# Fitting a helical minibinder to a lipocalin-like protein

The surface this binder covers has two parts: a greasy helix near the target's N-terminus, rich in leucine and alanine, and a neighbouring spread of loops and short strands carrying histidines, prolines and charged side chains. The target is a lipocalin-like domain-containing protein from Methylococcaceae, and the binder is a helical protein of 87 residues.

Target sequence: MKRFSTLAGIALLAGLSAGTAAADVYLKDASEIVGTWQLETVSSSLKGPRIEENRTWEFRPDGVIVTSGYNRHLKMNDVHEWKYQIVDGKISADDPGRPGKTIDYAVQEKTADSMILRGGIEGFYFFKKR

Starting binder: MTELEKFKKALKNMKKELKKFLKSEEFEKDKNNKEFQAIVDGAFSSVEIKQAADEEDFKNYKKEIEKLKDKDPDEYEELMKQLKKHQ

Co-folded model of the target and the binder:
Amino acid sequence: MKRFSTLAGIALLAGLSAGTAAADVYLKDASEIVGTWQLETVSSSLKGPRIEENRTWEFRPDGVIVTSGYNRHLKMNDVHEWKYQIVDGKISADDPGRPGKTIDYAVQEKTADSMILRGGIEGFYFFKKR
Amino acid sequence: MTELEKFKKALKNMKKELKKFLKSEEFEKDKNNKEFQAIVDGAFSSVEIKQAADEEDFKNYKKEIEKLKDKDPDEYEELMKQLKKHQ
Repeated sequence: MKRFSTLAGIALLAGLSAGTAAADVYLKDASEIVGTWQLETVSSSLKGPRIEENRTWEFRPDGVIVTSGYNRHLKMNDVHEWKYQIVDGKISADDPGRPGKTIDYAVQEKTADSMILRGGIEGFYFFKKR
Repeated sequence: MTELEKFKKALKNMKKELKKFLKSEEFEKDKNNKEFQAIVDGAFSSVEIKQAADEEDFKNYKKEIEKLKDKDPDEYEELMKQLKKHQ
């Protein structure tokens, strides 16, 4: 693992996901997103091609995101827990694969039963509330 | 070949290497380790989503890469090395 320069370089690409912020939805605190959300699709752009997902993200009030479901890259079900905070109106999660780094998400759009996050590895994450 | 096409070719080669890695004994030994799963998944996700990039997305990625040169020059150099290696 640590000696695979290809994986190290590819992991670096993950840190270059989102472009500049636009006028986003500012989160006051985690209460605005607490709950269980279905991740339906991801995309590199807001209007571009979407990749189907069958995963769940649970934002817990104790500062943990639990992500679960079938992982199409690993071809197995997985469950991961991420520590998160709301920092400057955005979701900031500790990256379990890169100690000392965070993965950040701005809220592009949000309603009572849907939201679009911008950031992370994929760029745009399209959710429906369960 | 355009710069976007060169970039996509490098990503295709990186994905090929990731697929070979999934068949290796090294992956098999650690596949249930949570940190390891996250690293491998992130690597695949990064390559896959960047392969779908259009010209506008690629332009934005170039801009972000150049910002990295000042903020984290070691990561910038490693990224440039990987892109050059896989062209």

Every structure and change in binding described here is a computational prediction, with no experimental observation behind it. Each variant adds substitutions, chosen by a script, to the best binder so far and is compared with that running best.

## The target's N-terminal helix and the rim of the site

What does N60D, in binder helix 4, do?

Result: Predicted affinity increases greatly, and N60D is carried forward. The substitution turns a neutral amide into a negatively charged carboxylate of similar size. Neither residue makes a steady target contact at this stage, so the contacts do not explain the gain.

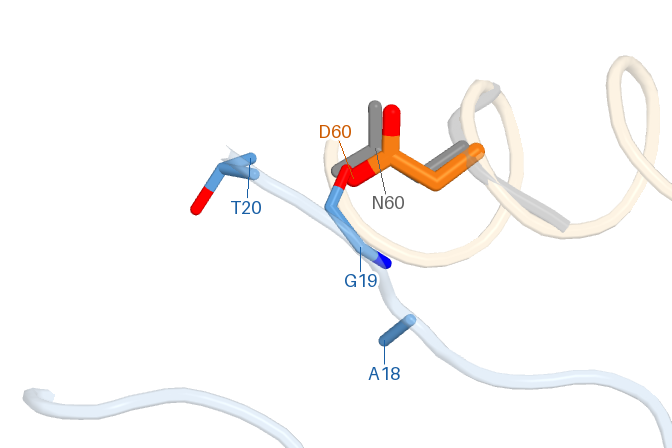
N60D near target Ala18, Gly19 and Thr20, with the old side chain gray, the new one orange and target residues blue. Here and below, any dashes link polar atoms that lie close in one sampled model; the text follows the consensus of the predictions, so the two can differ.

How do V47F in helix 3 and E64F in helix 4 fare together?

Result: Predicted affinity is much lower. The original residues only graze the target, whereas binder Phe47 rests against target Ile10, and binder Phe64 against target Gly15 and Leu16. The added contacts do not account for the loss, though the bulky rings may be hard to accommodate.

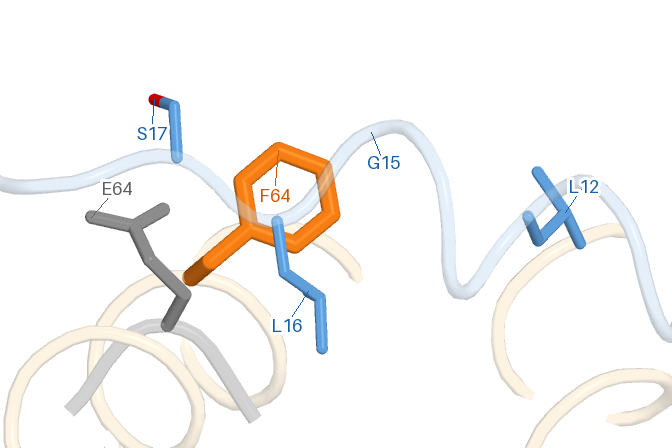
E64F beside target Leu12, Gly15, Leu16 and Ser17.

What about L18F, K29M and L79I, in helices 1, 2 and 5?

Result: Predicted affinity decreases sharply, and the binder cannot be placed reliably. Beforehand, binder Leu18 and Leu79 touch target Ile10 and Leu13 respectively, while binder Lys29 has no steady partner. Reshaping either leucine could spoil the fit against the target helix.

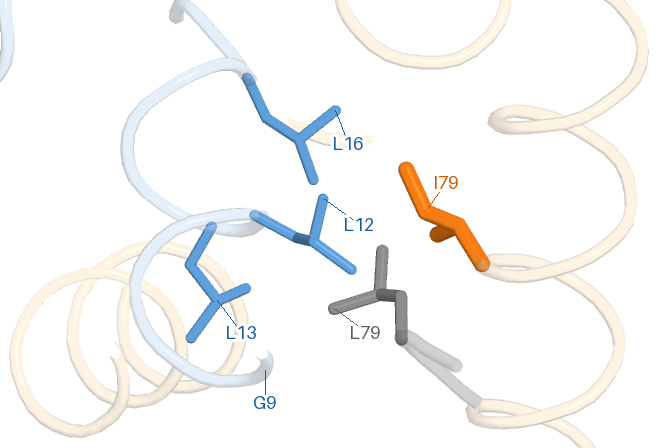
L79I overlaid on the earlier pose, with target Leu12, Leu13 and Leu16.

What happens with F27M in helix 2 and Y61R in helix 4?

Result: The pair has far lower predicted affinity and an uncertain binding position. It removes two aromatic rings: binder Phe27, which lies against target Leu74, and binder Tyr61, which brushes target Leu16. Poorer hydrophobic cover for these leucines is a possible cause.

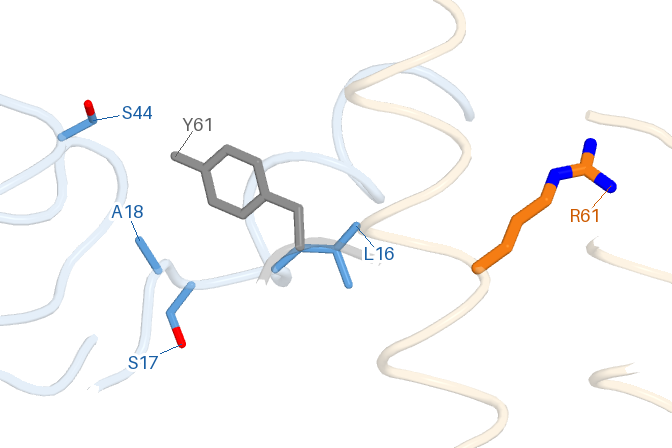
Y61R overlaid on the earlier pose, with target Leu16, Ser17, Ala18 and Ser44.

## Binder helix 3 and the target's loops

Does A52Q, in helix 3, make a difference?

Result: Predicted affinity is essentially unchanged, and the running best keeps its alanine. Binder Ala52 just reaches target Pro49, while the longer glutamine leans on target Ile51. Elsewhere, helix 3 gains contact with target Leu7 and Ala11 but loses it with target Val42.

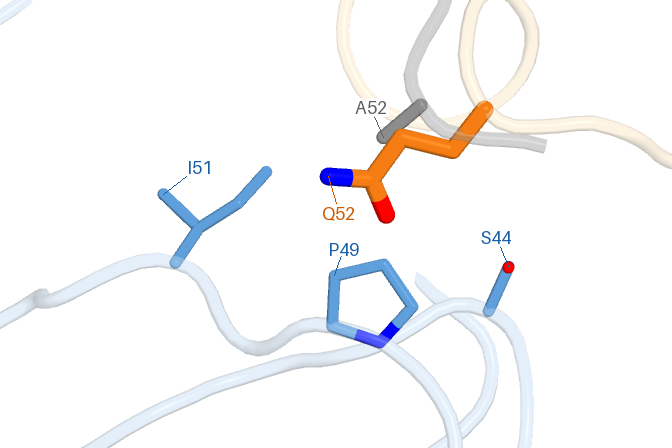
A52Q among target Ser44, Pro49 and Ile51.

What follows from F7W, E26R and S45E, in helices 1, 2 and 3?

Result: There is a large decrease in predicted affinity, with no dependable model of the complex. Of the original residues, only binder Ser45 has steady partners, hydrogen bonding to target His73 and Glu122. A glutamate there might crowd the site and repel Glu122, although the other substitutions could contribute.

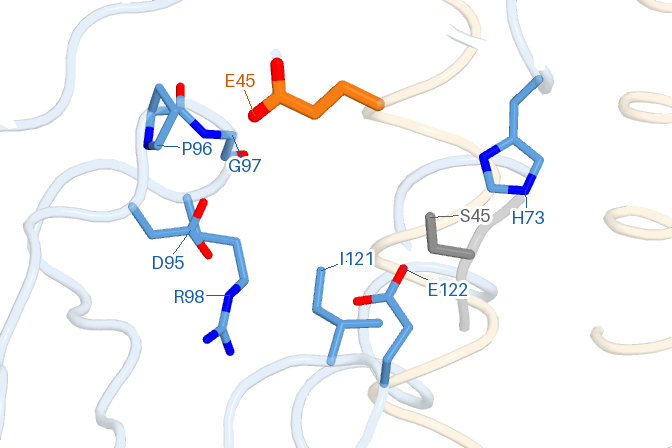
S45E overlaid on the earlier pose, with target His73, Ile121 and Glu122.

What if A52Q comes with G42N, also in helix 3?

Result: Predicted affinity is higher, and both substitutions join the running best. Binder Gly42 hardly meets target Ile121; asparagine fits against target Ala14 and Ile121 and hydrogen bonds to target Asp95. Binder Gln52 now bonds to target Ser44, which loses its bond to binder Asp57. Since A52Q alone is neutral, the gain probably comes from G42N or from the pairing.

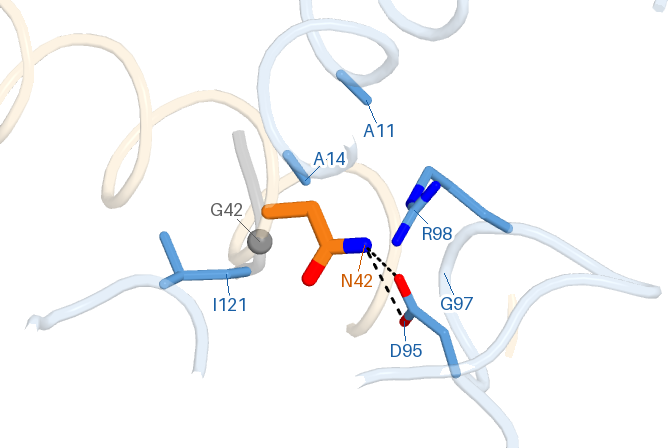
G42N with target Ala14, Asp95 and Ile121.

How does helix 3 respond to F44L and S45T?

Result: Predicted affinity decreases steeply. Both positions keep their contact with target His73, but binder Thr45 lacks serine's hydrogen bond to target Glu122. Binder Asp41 also loses its bonds to target Asn71 and His73, suggesting that the pair unsettles the surrounding polar network.

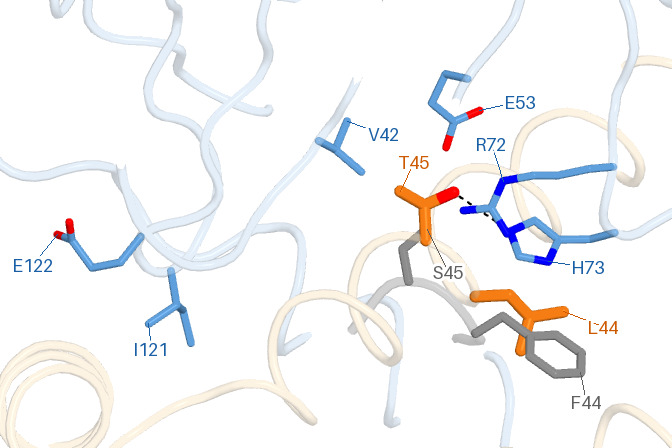
F44L and S45T near target Arg72, His73, Ile121 and Glu122.

What does I39T do alone in helix 3?

Result: Predicted affinity is far lower, and the binder's placement becomes doubtful. Binder Ile39 nestles against target Met1, Leu7 and Gly97. Threonine is smaller and more polar, so in this sequence it may give up packing that nothing replaces.

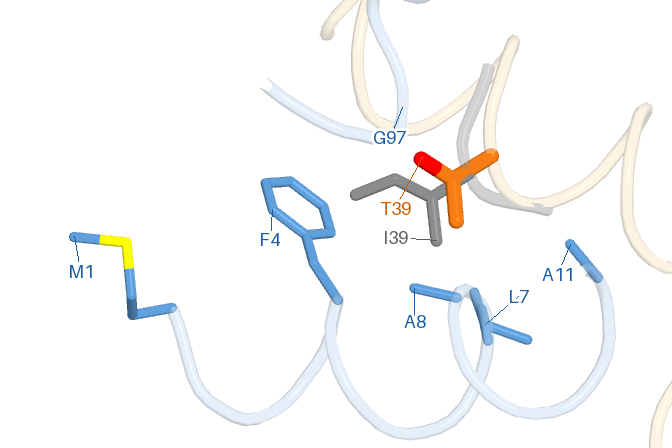
I39T beside target Met1, Leu7 and Gly97.

What is the effect of E26L in helix 2 with S46V in helix 3?

Result: Predicted affinity decreases substantially. Binder position 26 has no steady contact either way. Binder Ser46 touches target Leu13 and hydrogen bonds to the backbone of target Ala14, whereas valine, lacking a hydroxyl, merely skims target Ile121. The binder shifts, and helix 1 loses its packing against target Leu7 and Ile10. The serine may help hold the two proteins in register.

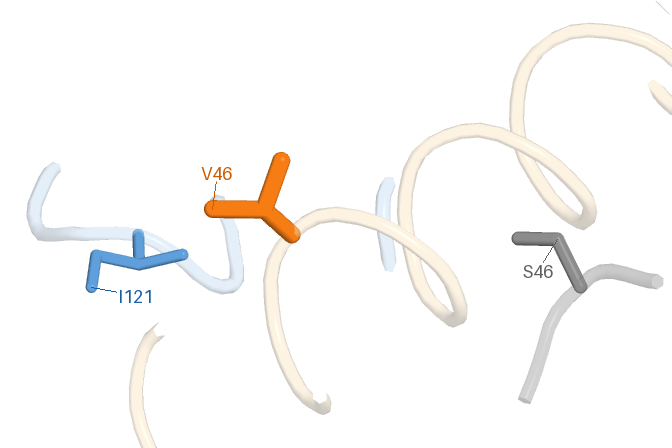
S46V near target Ile121, with the old binder overlaid on the new pose.

## Polar groups at the centre and flanks

What comes of reversing charges with E28K, E35R and E75K, in helices 2, 3 and 5?

Result: Predicted affinity is much lower, and no trustworthy arrangement emerges. Binder Glu28 has no steady partner, and binder Glu35 only grazes target Pro96 and Pro99. Binder Glu75, however, lies against target Leu12 and forms a salt bridge with target Lys101, an attraction that lysine could turn into repulsion.

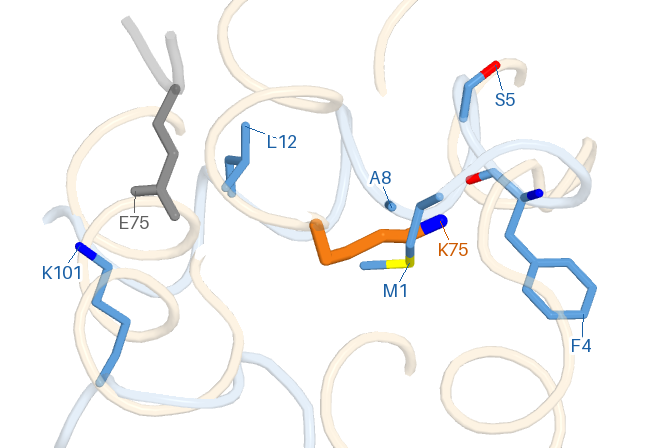
E75K overlaid on the earlier pose, with target Phe4, Leu12 and Lys101.

How do I39T and S45T in helix 3 combine with E64H in helix 4?

Result: Predicted affinity increases, and all three are carried forward. Binder Thr39 gives up target Met1 but stays against target Leu7 and Gly97, adding a hydrogen bond to the Gly97 backbone. Binder Thr45 keeps the bond to target His73 and trades the one to target Glu122 for packing against Ile121 and Glu122. Binder His64 retains glutamate's contact with target Leu16 and adds hydrogen bonds to the side chain and backbone of target Ser17.

Both threonines appear in earlier variants that fare badly, so context evidently matters. The histidine may compensate for them, but no variant isolates its effect.

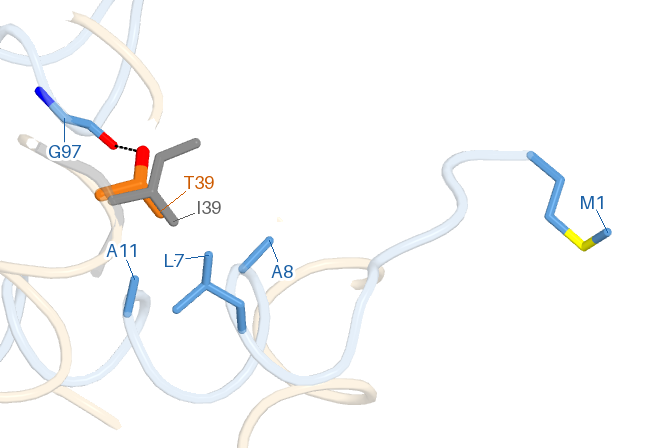
I39T with target Met1, Leu7, Ala11 and Gly97.

What about T45S in helix 3 together with E75K in helix 5?

Result: Predicted affinity decreases greatly, leaving the binding geometry unresolved. Serine removes the methyl group from binder Thr45, beside target Ile121 and Glu122, but earlier running bests tolerate it. Suspicion therefore falls more on losing binder Glu75, which touches target Phe4 and Leu12 and pairs with target Lys101.

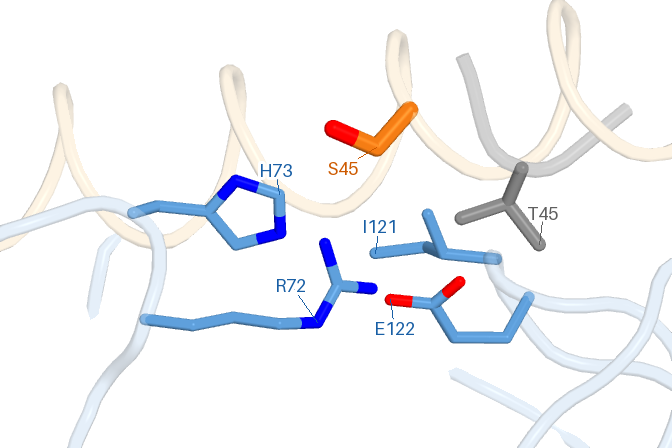
T45S near target His73, Ile121 and Glu122.

Where do E17D in helix 1 and K50D in helix 3 lead?

Result: This variant has far lower predicted affinity and cannot be positioned with confidence. Binder Glu17 only brushes target Thr6, but binder Lys50 lies along target Leu13 and Leu16 and hydrogen bonds to their backbones. Aspartate has neither lysine's reach nor its ability to donate hydrogen bonds, which plausibly matters here.

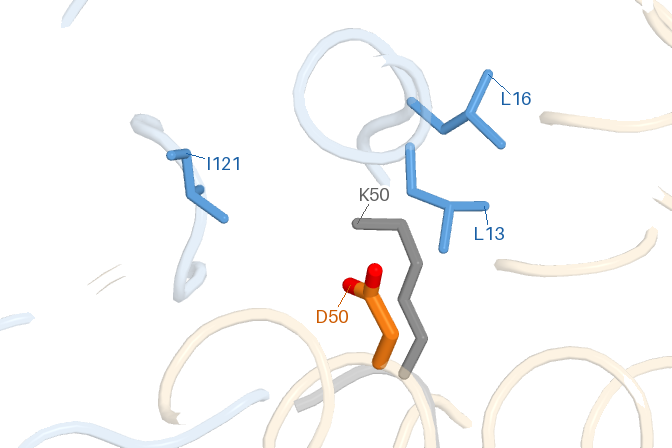
K50D overlaid on the earlier pose, with target Leu13, Leu16 and Ile121.

## Around target Asp95, Pro96 and His73

What happens with A38E in helix 3, D60N in helix 4 and D72I in a binder loop?

Result: Predicted affinity is much lower. Binder Glu38 keeps alanine's contact with target Pro96, reaches target Trp82 and hydrogen bonds to target His80. Meanwhile, D72I removes a salt bridge to target Lys2, and D60N loses the contacts that binder Asp60 by now makes with target Ala18 and the Gly19 backbone. Binder Asn42 also lets go of target Asp95. Together, these losses appear to outweigh the new contacts.

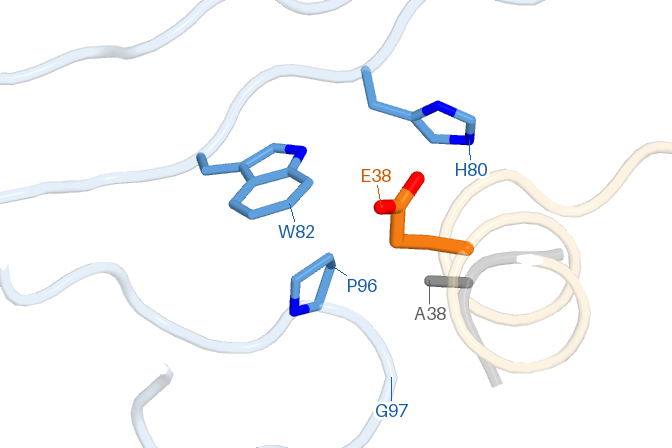
A38E among target His80, Trp82 and Pro96.

How do F21V in helix 1 and A38T in helix 3 compare with the running best?

Result: Predicted affinity decreases. Binder Thr38 adds target Trp82 and Gly97 to alanine's contact with Pro96, but binder Val21 loses phenylalanine's hold on target Leu7. Contacts with target Lys2 and Pro99 also disappear. Either substitution could be responsible.

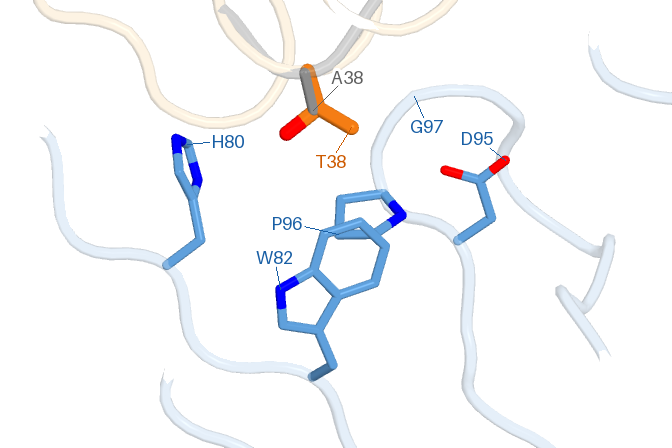
A38T beside target Trp82, Pro96 and Gly97.

What do K31Q in a binder loop, D41E in helix 3 and D74E in helix 5 do?

Result: Predicted affinity decreases sharply, and the modelled complex is unreliable. In the running best, binder Lys31 skims target Met76, binder Asp74 touches target Lys2, and binder Asp41 hydrogen bonds to target Asn71 and His73. Glutamate preserves aspartate's charge, but its extra carbon may push the carboxylate past those partners.

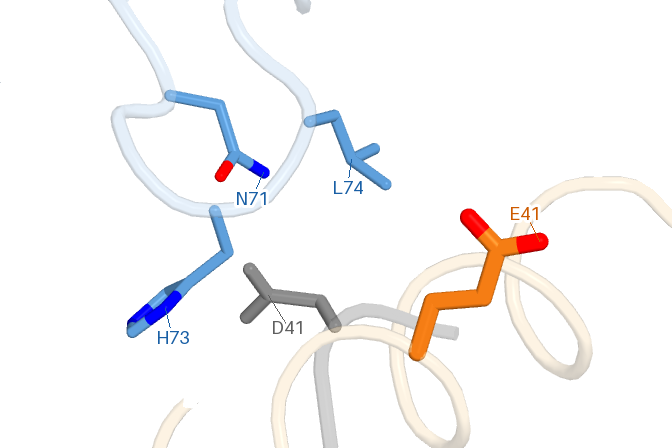
D41E overlaid on the earlier pose, with target Asn71, His73 and Leu74.

What does N42D do alone in helix 3?

Result: Predicted affinity is far lower, so asparagine stays. Binder Asp42 still fits against target Ala14 and Ile121, but the hydrogen bond to target Asp95 gives way to two negative charges close together. With shape nearly unchanged, repulsion is the likely cause. Contacts with target Lys2 are lost too.

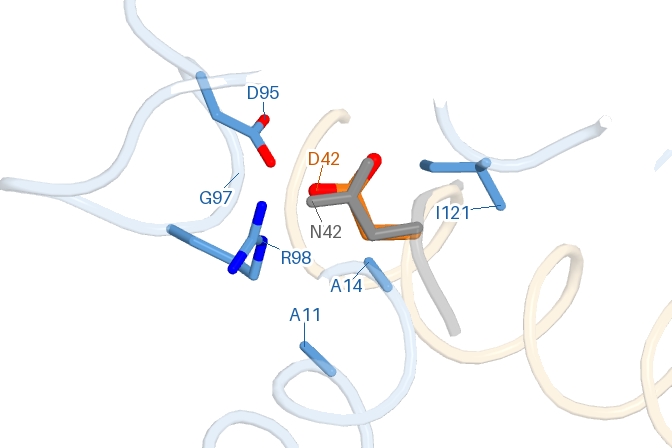
N42D with target Ala14, Asp95 and Ile121.

## The whole interface

The best design overall carries I39T, G42N, S45T, A52Q, N60D and E64H. Its predicted affinity is far higher than the starting binder's, and its interface is modelled with confidence.

Final binder: MTELEKFKKALKNMKKELKKFLKSEEFEKDKNNKEFQATVDNAFTSVEIKQQADEEDFKDYKKHIEKLKDKDPDEYEELMKQLKKHQ

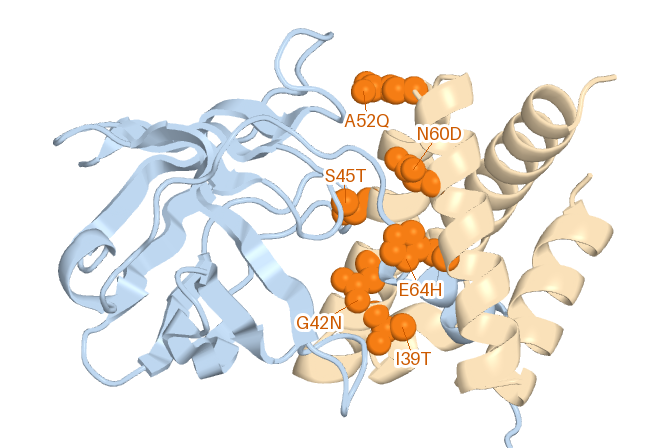
The final complex, with the target pale blue, the binder pale orange and side chains that differ from the start as orange spheres.

The predictions favor a closely fitted polar core on binder helix 3. This means Asp41 facing target Asn71 and His73, a neutral amide at position 42 facing target Asp95, and small hydroxyl side chains at 45 and 46 for target His73 and the Ala14 backbone. Binder Lys50 supplies a long donor for the target backbone at Leu13 and Leu16.

Around that core, they favor hydrophobic cover: binder Met14, Leu18, Phe21 and Leu79 against the target helix, and binder Phe27 against target Leu74. On the flanks, binder Asp60 and His64 bond to the loop after the target helix, while binder Asp72 and Glu75 pair with target Lys2 and Lys101.

The clearest thing to avoid is an acid at binder position 42. Combined substitutions also argue, less directly, against acids at 45 or 50, lysine at 75, valine at 46 and added aromatic bulk at 47 and 64. Threonine at 39 or 45 is favored only in the combination that includes both and His64, and extra contacts alone do not ensure higher predicted affinity.